Shaping a minibinder against a hemerythrin-like protein

The target was a hemerythrin-like domain-containing protein: MQFLEWNDTYNIGVKEIDNQHRGLFDIISKLFTSRMVEPDGKYFFLTLNKFAEYAQVHFSTEERYMQEAQYPKFEEHQREHNLFIAQVLQYVREVQNKKPDIENKTLVFLKEWYLAHILGTDRDLEIFFKTKGFK

The starting design was a 78-residue minibinder: SLAKVIKKMAKKLKKNPDAVDEAIDFLKKLGESDDDDDEEVAKLIRELLFQAIRARVLLFIRENLDDDDDDDDDDDDD

Structure prediction before any mutation:
Amino acid sequence: MQFLEWNDTYNIGVKEIDNQHRGLFDIISKLFTSRMVEPDGKYFFLTLNKFAEYAQVHFSTEERYMQEAQYPKFEEHQREHNLFIAQVLQYVREVQNKKPDIENKTLVFLKEWYLAHILGTDRDLEIFFKTKGFK
Amino acid sequence: SLAKVIKKMAKKLKKNPDAVDEAIDFLKKLGESDDDDDEEVAKLIRELLFQAIRARVLLFIRENLDDDDDDDDDDDDD
Repeated sequence: MQFLEWNDTYNIGVKEIDNQHRGLFDIISKLFTSRMVEPDGKYFFLTLNKFAEYAQVHFSTEERYMQEAQYPKFEEHQREHNLFIAQVLQYVREVQNKKPDIENKTLVFLKEWYLAHILGTDRDLEIFFKTKGFK
Repeated sequence: SLAKVIKKMAKKLKKNPDAVDEAIDFLKKLGESDDDDDEEVAKLIRELLFQAIRARVLLFIRENLDDDDDDDDDDDDD
């Protein structure tokens, strides 16, 4: 049971961003594995924290590139980043409260977000970067 | 200003992780409002979100997963 199979078409052509997308992919894959091997929640919770920290770094990187390129939807995109972290924080709180099935719900949320981020939001970035001459 | 309020909450949370639920409630109110446009405010919100995640994790570890108690539960032998 894998999270996803990596596909090079997920890359958008900016090496630092592409590497971070692979890093996020690897951490989510570890979250899927930790649930299957150690269901008591300790490793899952700590790995989720590592994910959140890496996501903050990644969002800061994307925002720097967007500002340097004068991306016209920068503020809208930054608000989506903030909303995502707030949603992760809500899942962390629900894990604390031992809500039923919360680890599985968290994994579904992260998988769906990862797909939407790469296939939706980052496609807009890829298109825009191509108009600015990024390869 | 909103930036000053966010900075004060972040400082409080850094000194006292038990303020994390107050910070989460504050962040939820901000996310529900249509406050927009201030780049400095958005970055401060991001930092407060990060601090809240870390504080929650640290409290969770202390209360549920990590302590000096060990699993040495035999002090009540029959």

The site was a largely helical face of the target, with a hydrophobic stretch formed by Phe45, Ala52, Ile85, Leu89 and Val92 beside a polar patch around Gln56, Glu63 and Asn82. The binder laid its third helix along this face, while its second helix met the target's Arg93. All the complexes were computer models, and every outcome was predicted from them rather than measured. Each round mutated the best design so far, called the reference.

Round 1 put glutamate in place of Arg54 in the binder's third helix. If tested, this variant should come out behind the reference. Arg54 had no lasting target contact, yet the variant could not be placed reliably. Repulsion from the target's nearby Glu53 was one possible cause.

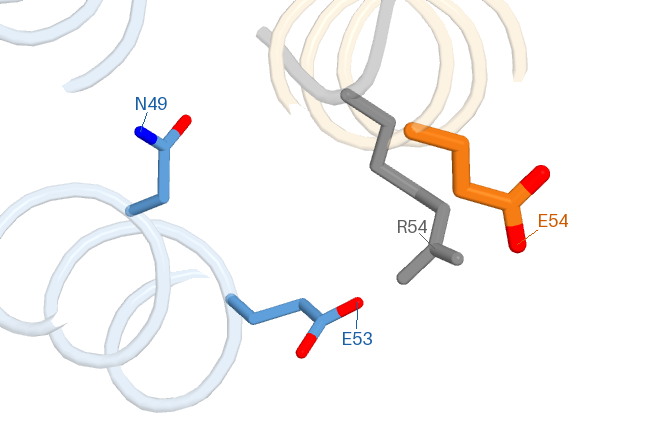
Glutamate (orange) in place of Arg54 (gray), with target residues Asn49 and Glu53 in blue. These views use one predicted model apiece and draw its polar contacts as dashes; the text follows the consensus of the predictions, so the two can differ.

Round 2 put isoleucine in place of Arg46 on the same helix. On this prediction, binding would be weaker. The arginine had rested against the target's Gln56, formed a salt bridge with Glu63 and hydrogen-bonded to Asn82. A short hydrocarbon side chain could make neither polar link, which probably explained why no dependable complex emerged.

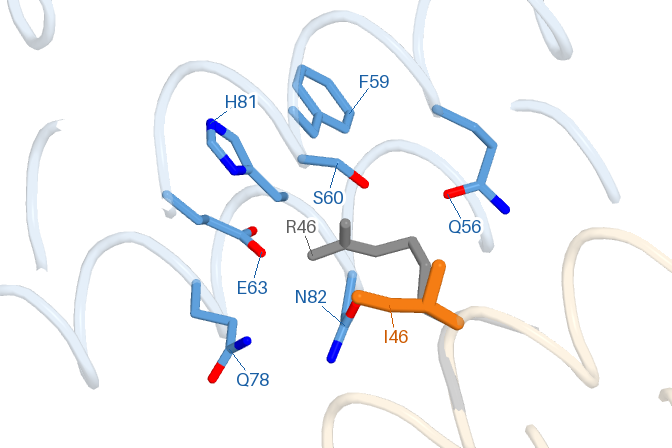
Isoleucine in place of Arg46, overlaid on the earlier pose, with target residues including Gln56, Glu63 and Asn82.

Round 3 tried glutamate in place of Asp35, in a binder loop. This variant was predicted to bind much like the reference. Neither residue engaged the target, and the salt bridges from the binder's Asp21 and Asp25 to the target's Arg93 disappeared at no evident net cost.

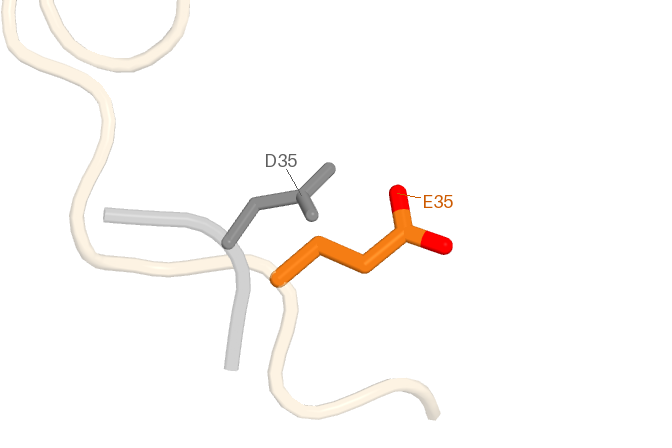
Glutamate in place of Asp35, with no target residue close enough to draw.

Round 4 put histidine in place of Lys28, on the second helix. In a test, it should finish level with the reference. The lysine had held its positive charge near the target's Arg93, whereas histidine only grazed the target's Gln87. That apparent repulsion seemed to matter little.

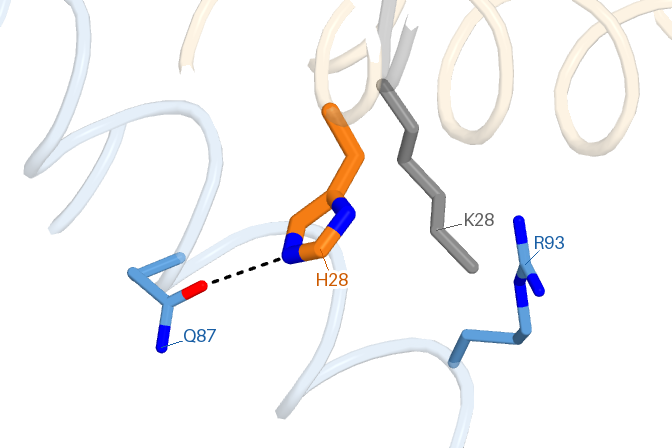
Histidine in place of Lys28, with the target's Gln87 and Arg93.

Round 5 tried glycine in place of Asp35. By this prediction, binding would be essentially unchanged. Glycine also stayed clear of the target, and the same salt bridges to the target's Arg93 dropped away, again suggesting that they were dispensable.

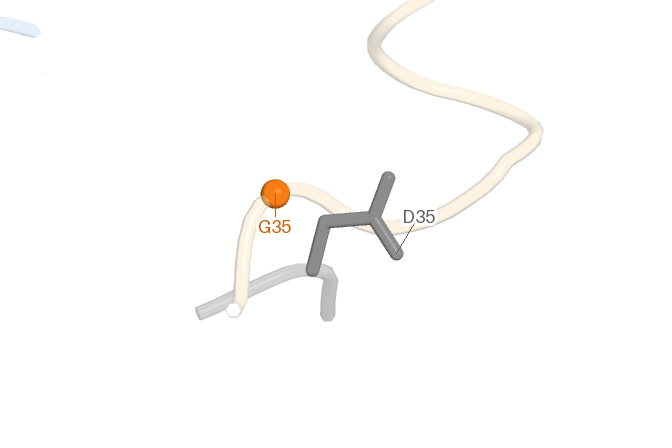
Glycine in place of Asp35, with no target residue in range.

Round 6 put methionine in place of Leu49, on the third helix. The variant was predicted to bind far more tightly, and it became the reference. Leucine had touched the target's Asn82, Ile85 and Ala86; methionine kept Ile85 and Ala86, and the whole binder shifted. Its Arg46 now reached the target's Ile85, and its Phe50 met the target's Ala52 and Ala55, while polar links from binder Asp21 and Glu63 were lost. The flexible, unbranched methionine may have let the helix settle better onto the hydrophobic stretch.

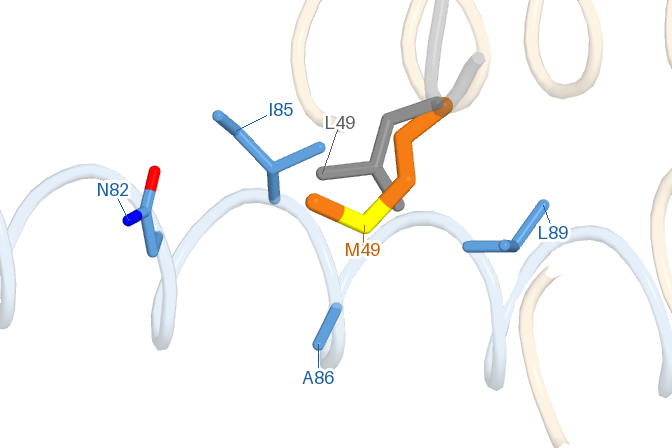
Methionine in place of Leu49, with the target's Asn82, Ile85, Ala86 and Leu89.

Round 7 tried tryptophan in place of Phe60. If tested, it should trail the reference. Phenylalanine had lain against the target's Phe45 and Val95. The larger ring kept Phe45 but left Val95 for Gly41 and Lys42, and the binder's Ile61 lost its own hold on Phe45. Poorer hydrophobic packing seemingly outweighed a new salt bridge from binder Arg54 to target Glu53.

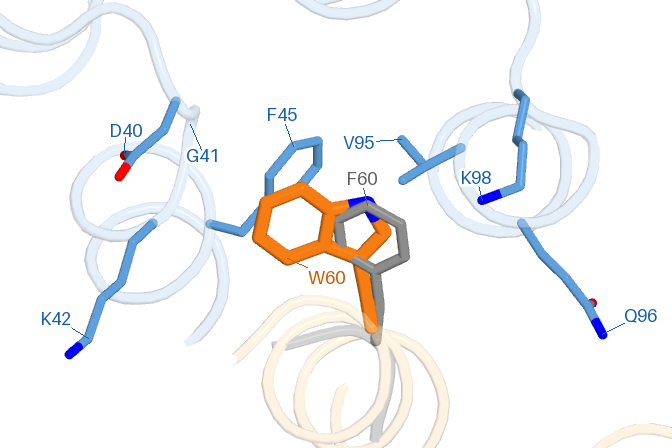
Tryptophan in place of Phe60, with target residues including Gly41, Lys42, Phe45 and Val95.

Round 8 put phenylalanine in place of Ile53. As modelled, this would make binding much weaker. Isoleucine had nestled against the target's Val88 and Leu89 in the middle of the interface, and the variant found no convincing placement. There was probably too little room for a rigid aromatic ring.

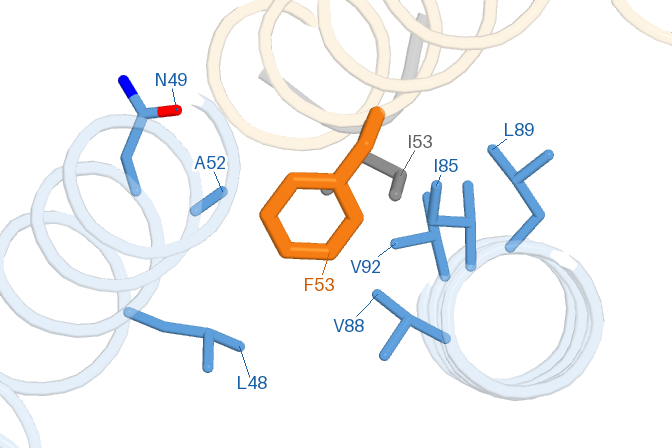
Phenylalanine in place of Ile53, with target residues including Ala52, Val88 and Leu89.

Round 9 combined proline in place of Glu39 with tyrosine in place of Leu65, at opposite ends of the third helix. The pair was predicted to bind more tightly, and both mutations entered the reference. Glu39 had hydrogen-bonded to the target's Gln67; proline instead lay against Phe74 and Glu75, with a backbone hydrogen bond to Gln78. Leu65 had touched the target's Lys42 and Phe45; tyrosine covered Asp40, Gly41 and Lys42 and hydrogen-bonded to the Asp40 backbone. Either end might have become better secured, but neither mutation could be credited alone.

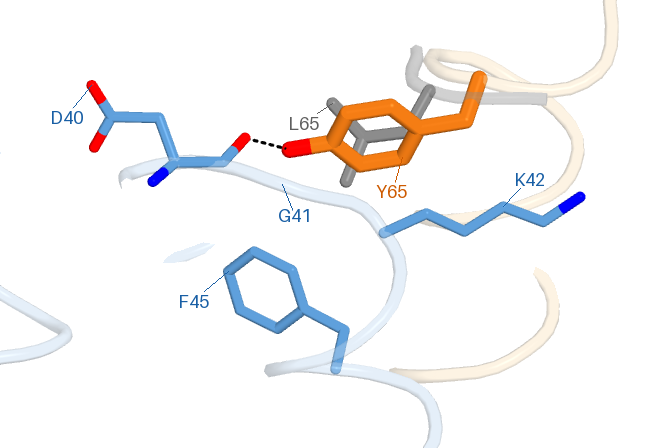
Tyrosine in place of Leu65, with the target's Asp40, Gly41, Lys42 and Phe45.

Round 10 tried tyrosine in place of Phe60. Put to a test, it should match the reference. Tyrosine preserved the contacts with the target's Phe45 and Val95, suggesting that a single six-membered ring suited this spot better than tryptophan's fused pair. Phenylalanine stayed.

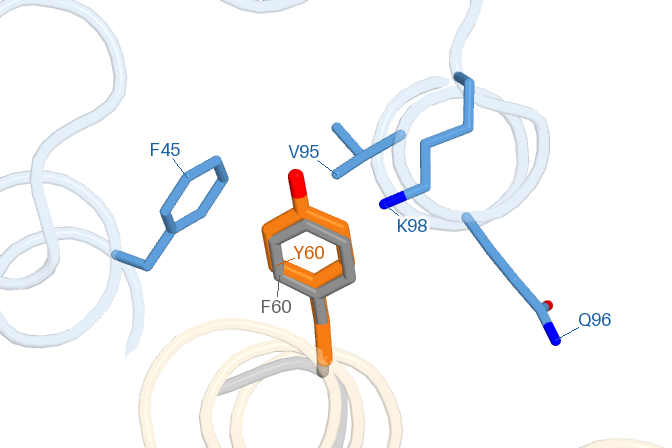
Tyrosine in place of Phe60, with the target's Phe45, Val95, Gln96 and Lys98.

Round 11 put alanine in place of Asp69, in the binder's acidic tail. On this prediction, it would make no real difference to binding. Neither side chain had a steady partner on the target.

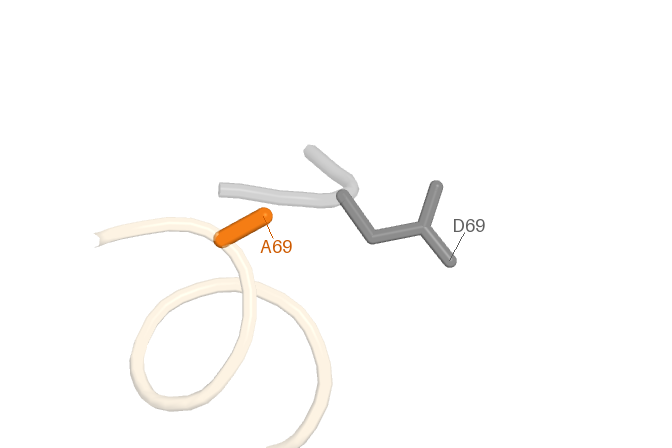
Alanine in place of Asp69, with the old binder overlaid on the new pose and no target residue nearby.

Round 12 tried alanine in place of Pro39. The variant was expected to bind about as tightly as the reference, which kept proline. Alanine lost touch with the target's Glu75 but retained Phe74 and the backbone hydrogen bond to Gln78, so proline's ring appeared unnecessary.

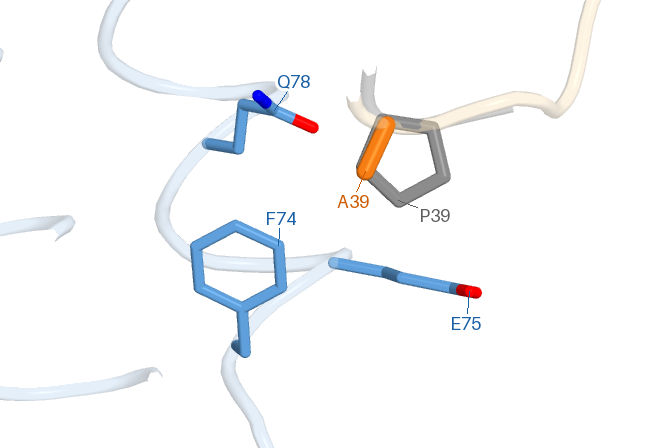
Alanine in place of Pro39, with the target's Phe74, Glu75 and Gln78.

Round 13 put isoleucine in place of Phe50. If tested, it should come out ahead, and it became the reference. Both side chains touched the target's Ala52, Gln56 and Ile85, but isoleucine gave up Ala55 and Phe59 and picked up Glu53. Meanwhile, the binder's Arg46 gained a hydrogen bond to the target's Gln56 and packing against Gln56 and His81. The smaller neighbour may have made room for that arginine, offsetting contacts lost farther along the helix.

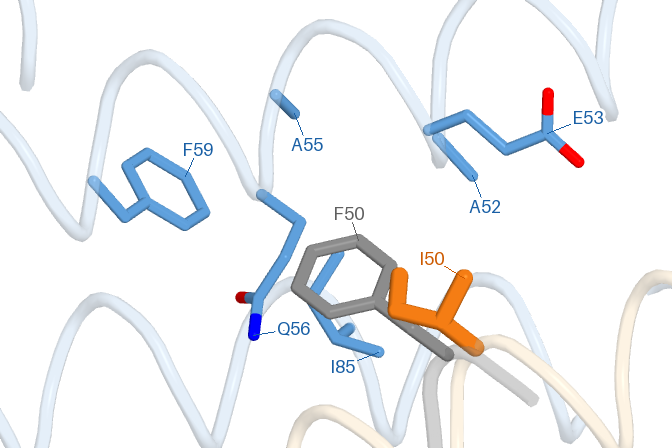
Isoleucine in place of Phe50, with target residues including Ala52, Gln56, Phe59 and Ile85.

Round 14 tried valine in place of Asp73. According to the model, binding would stay about the same. This tail position made no persistent target contact, whether acidic or hydrophobic.

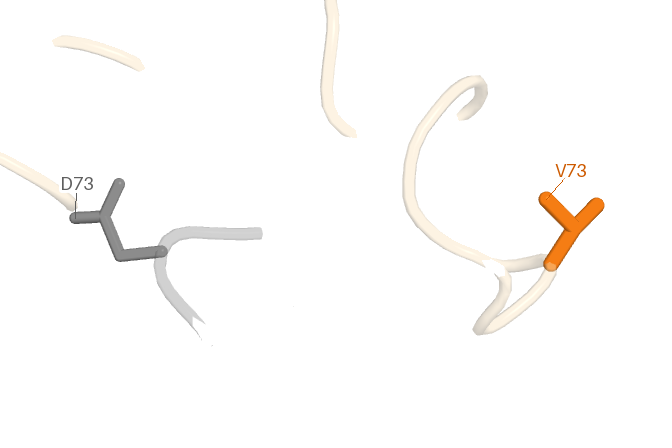
Valine in place of Asp73, with the old binder laid over the new pose and no target residue in range.

Round 15 put glutamine in place of Asp72. The variant was predicted to hold the target just like the reference. Neither residue settled against the target, so removing the charge presumably had little to act on.

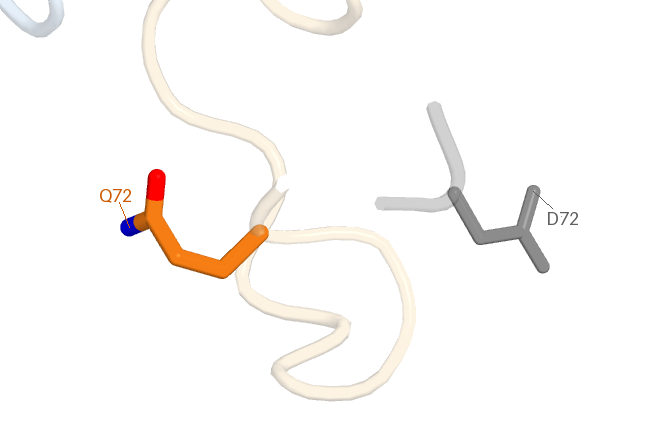
Glutamine in place of Asp72, with the old binder superimposed on the new pose and no target residue near enough to show.

Round 16 tried leucine in place of Arg56. In a test, it should draw level with the reference, so arginine stayed. Leucine kept the packing against the target's Val92 and Arg93 but lost the contact and hydrogen bond with Gln96. The arginine's hydrocarbon stem may have mattered more than its charged tip.

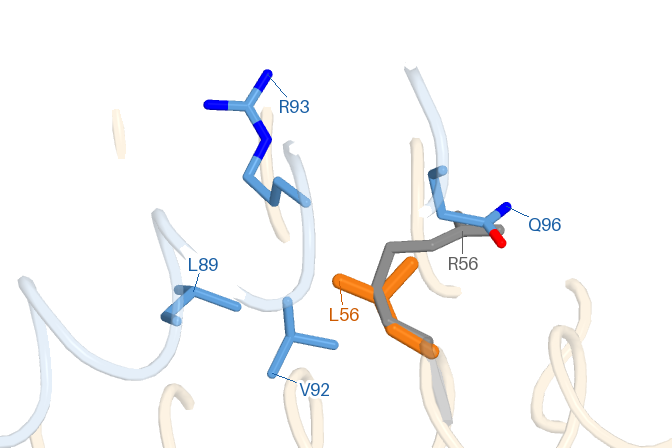
Leucine in place of Arg56, with the target's Leu89, Val92, Arg93 and Gln96.

The best design was the one from round 13, carrying Pro39, Met49, Ile50 and Tyr65. Its interface was modelled with confidence, and it was predicted to bind far better than the start.

Its sequence was: SLAKVIKKMAKKLKKNPDAVDEAIDFLKKLGESDDDDDPEVAKLIRELMIQAIRARVLLFIRENYDDDDDDDDDDDDD

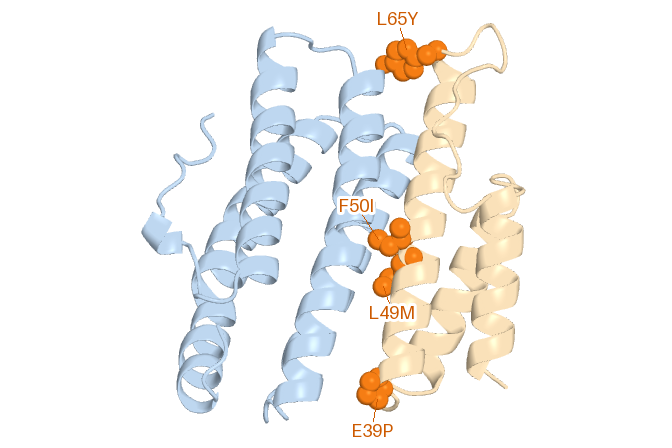
The final complex, with the target pale blue, the binder pale orange and the side chains that differ from the start as orange spheres.

For this target, the predictions favored one long helix with closely fitted hydrophobic side chains. At its centre, they preferred a flexible methionine at binder position 49, against the target's Ile85, Ala86 and Leu89, and isoleucines at 50 and 53, around the target's Ala52. They also favored arginine at 46, reaching the target's Gln56, Glu63 and Asn82, and phenylalanine or tyrosine at 60, against the target's Phe45 and Val95. At the helix ends, proline or alanine at 39 did well in combination with tyrosine at 65.

The same predictions argued against phenylalanine at binder positions 50 and especially 53, tryptophan at 60, isoleucine at 46 and glutamate at 54. They were largely indifferent to the mutations tried at 28 and 56, in the loop and in the acidic tail.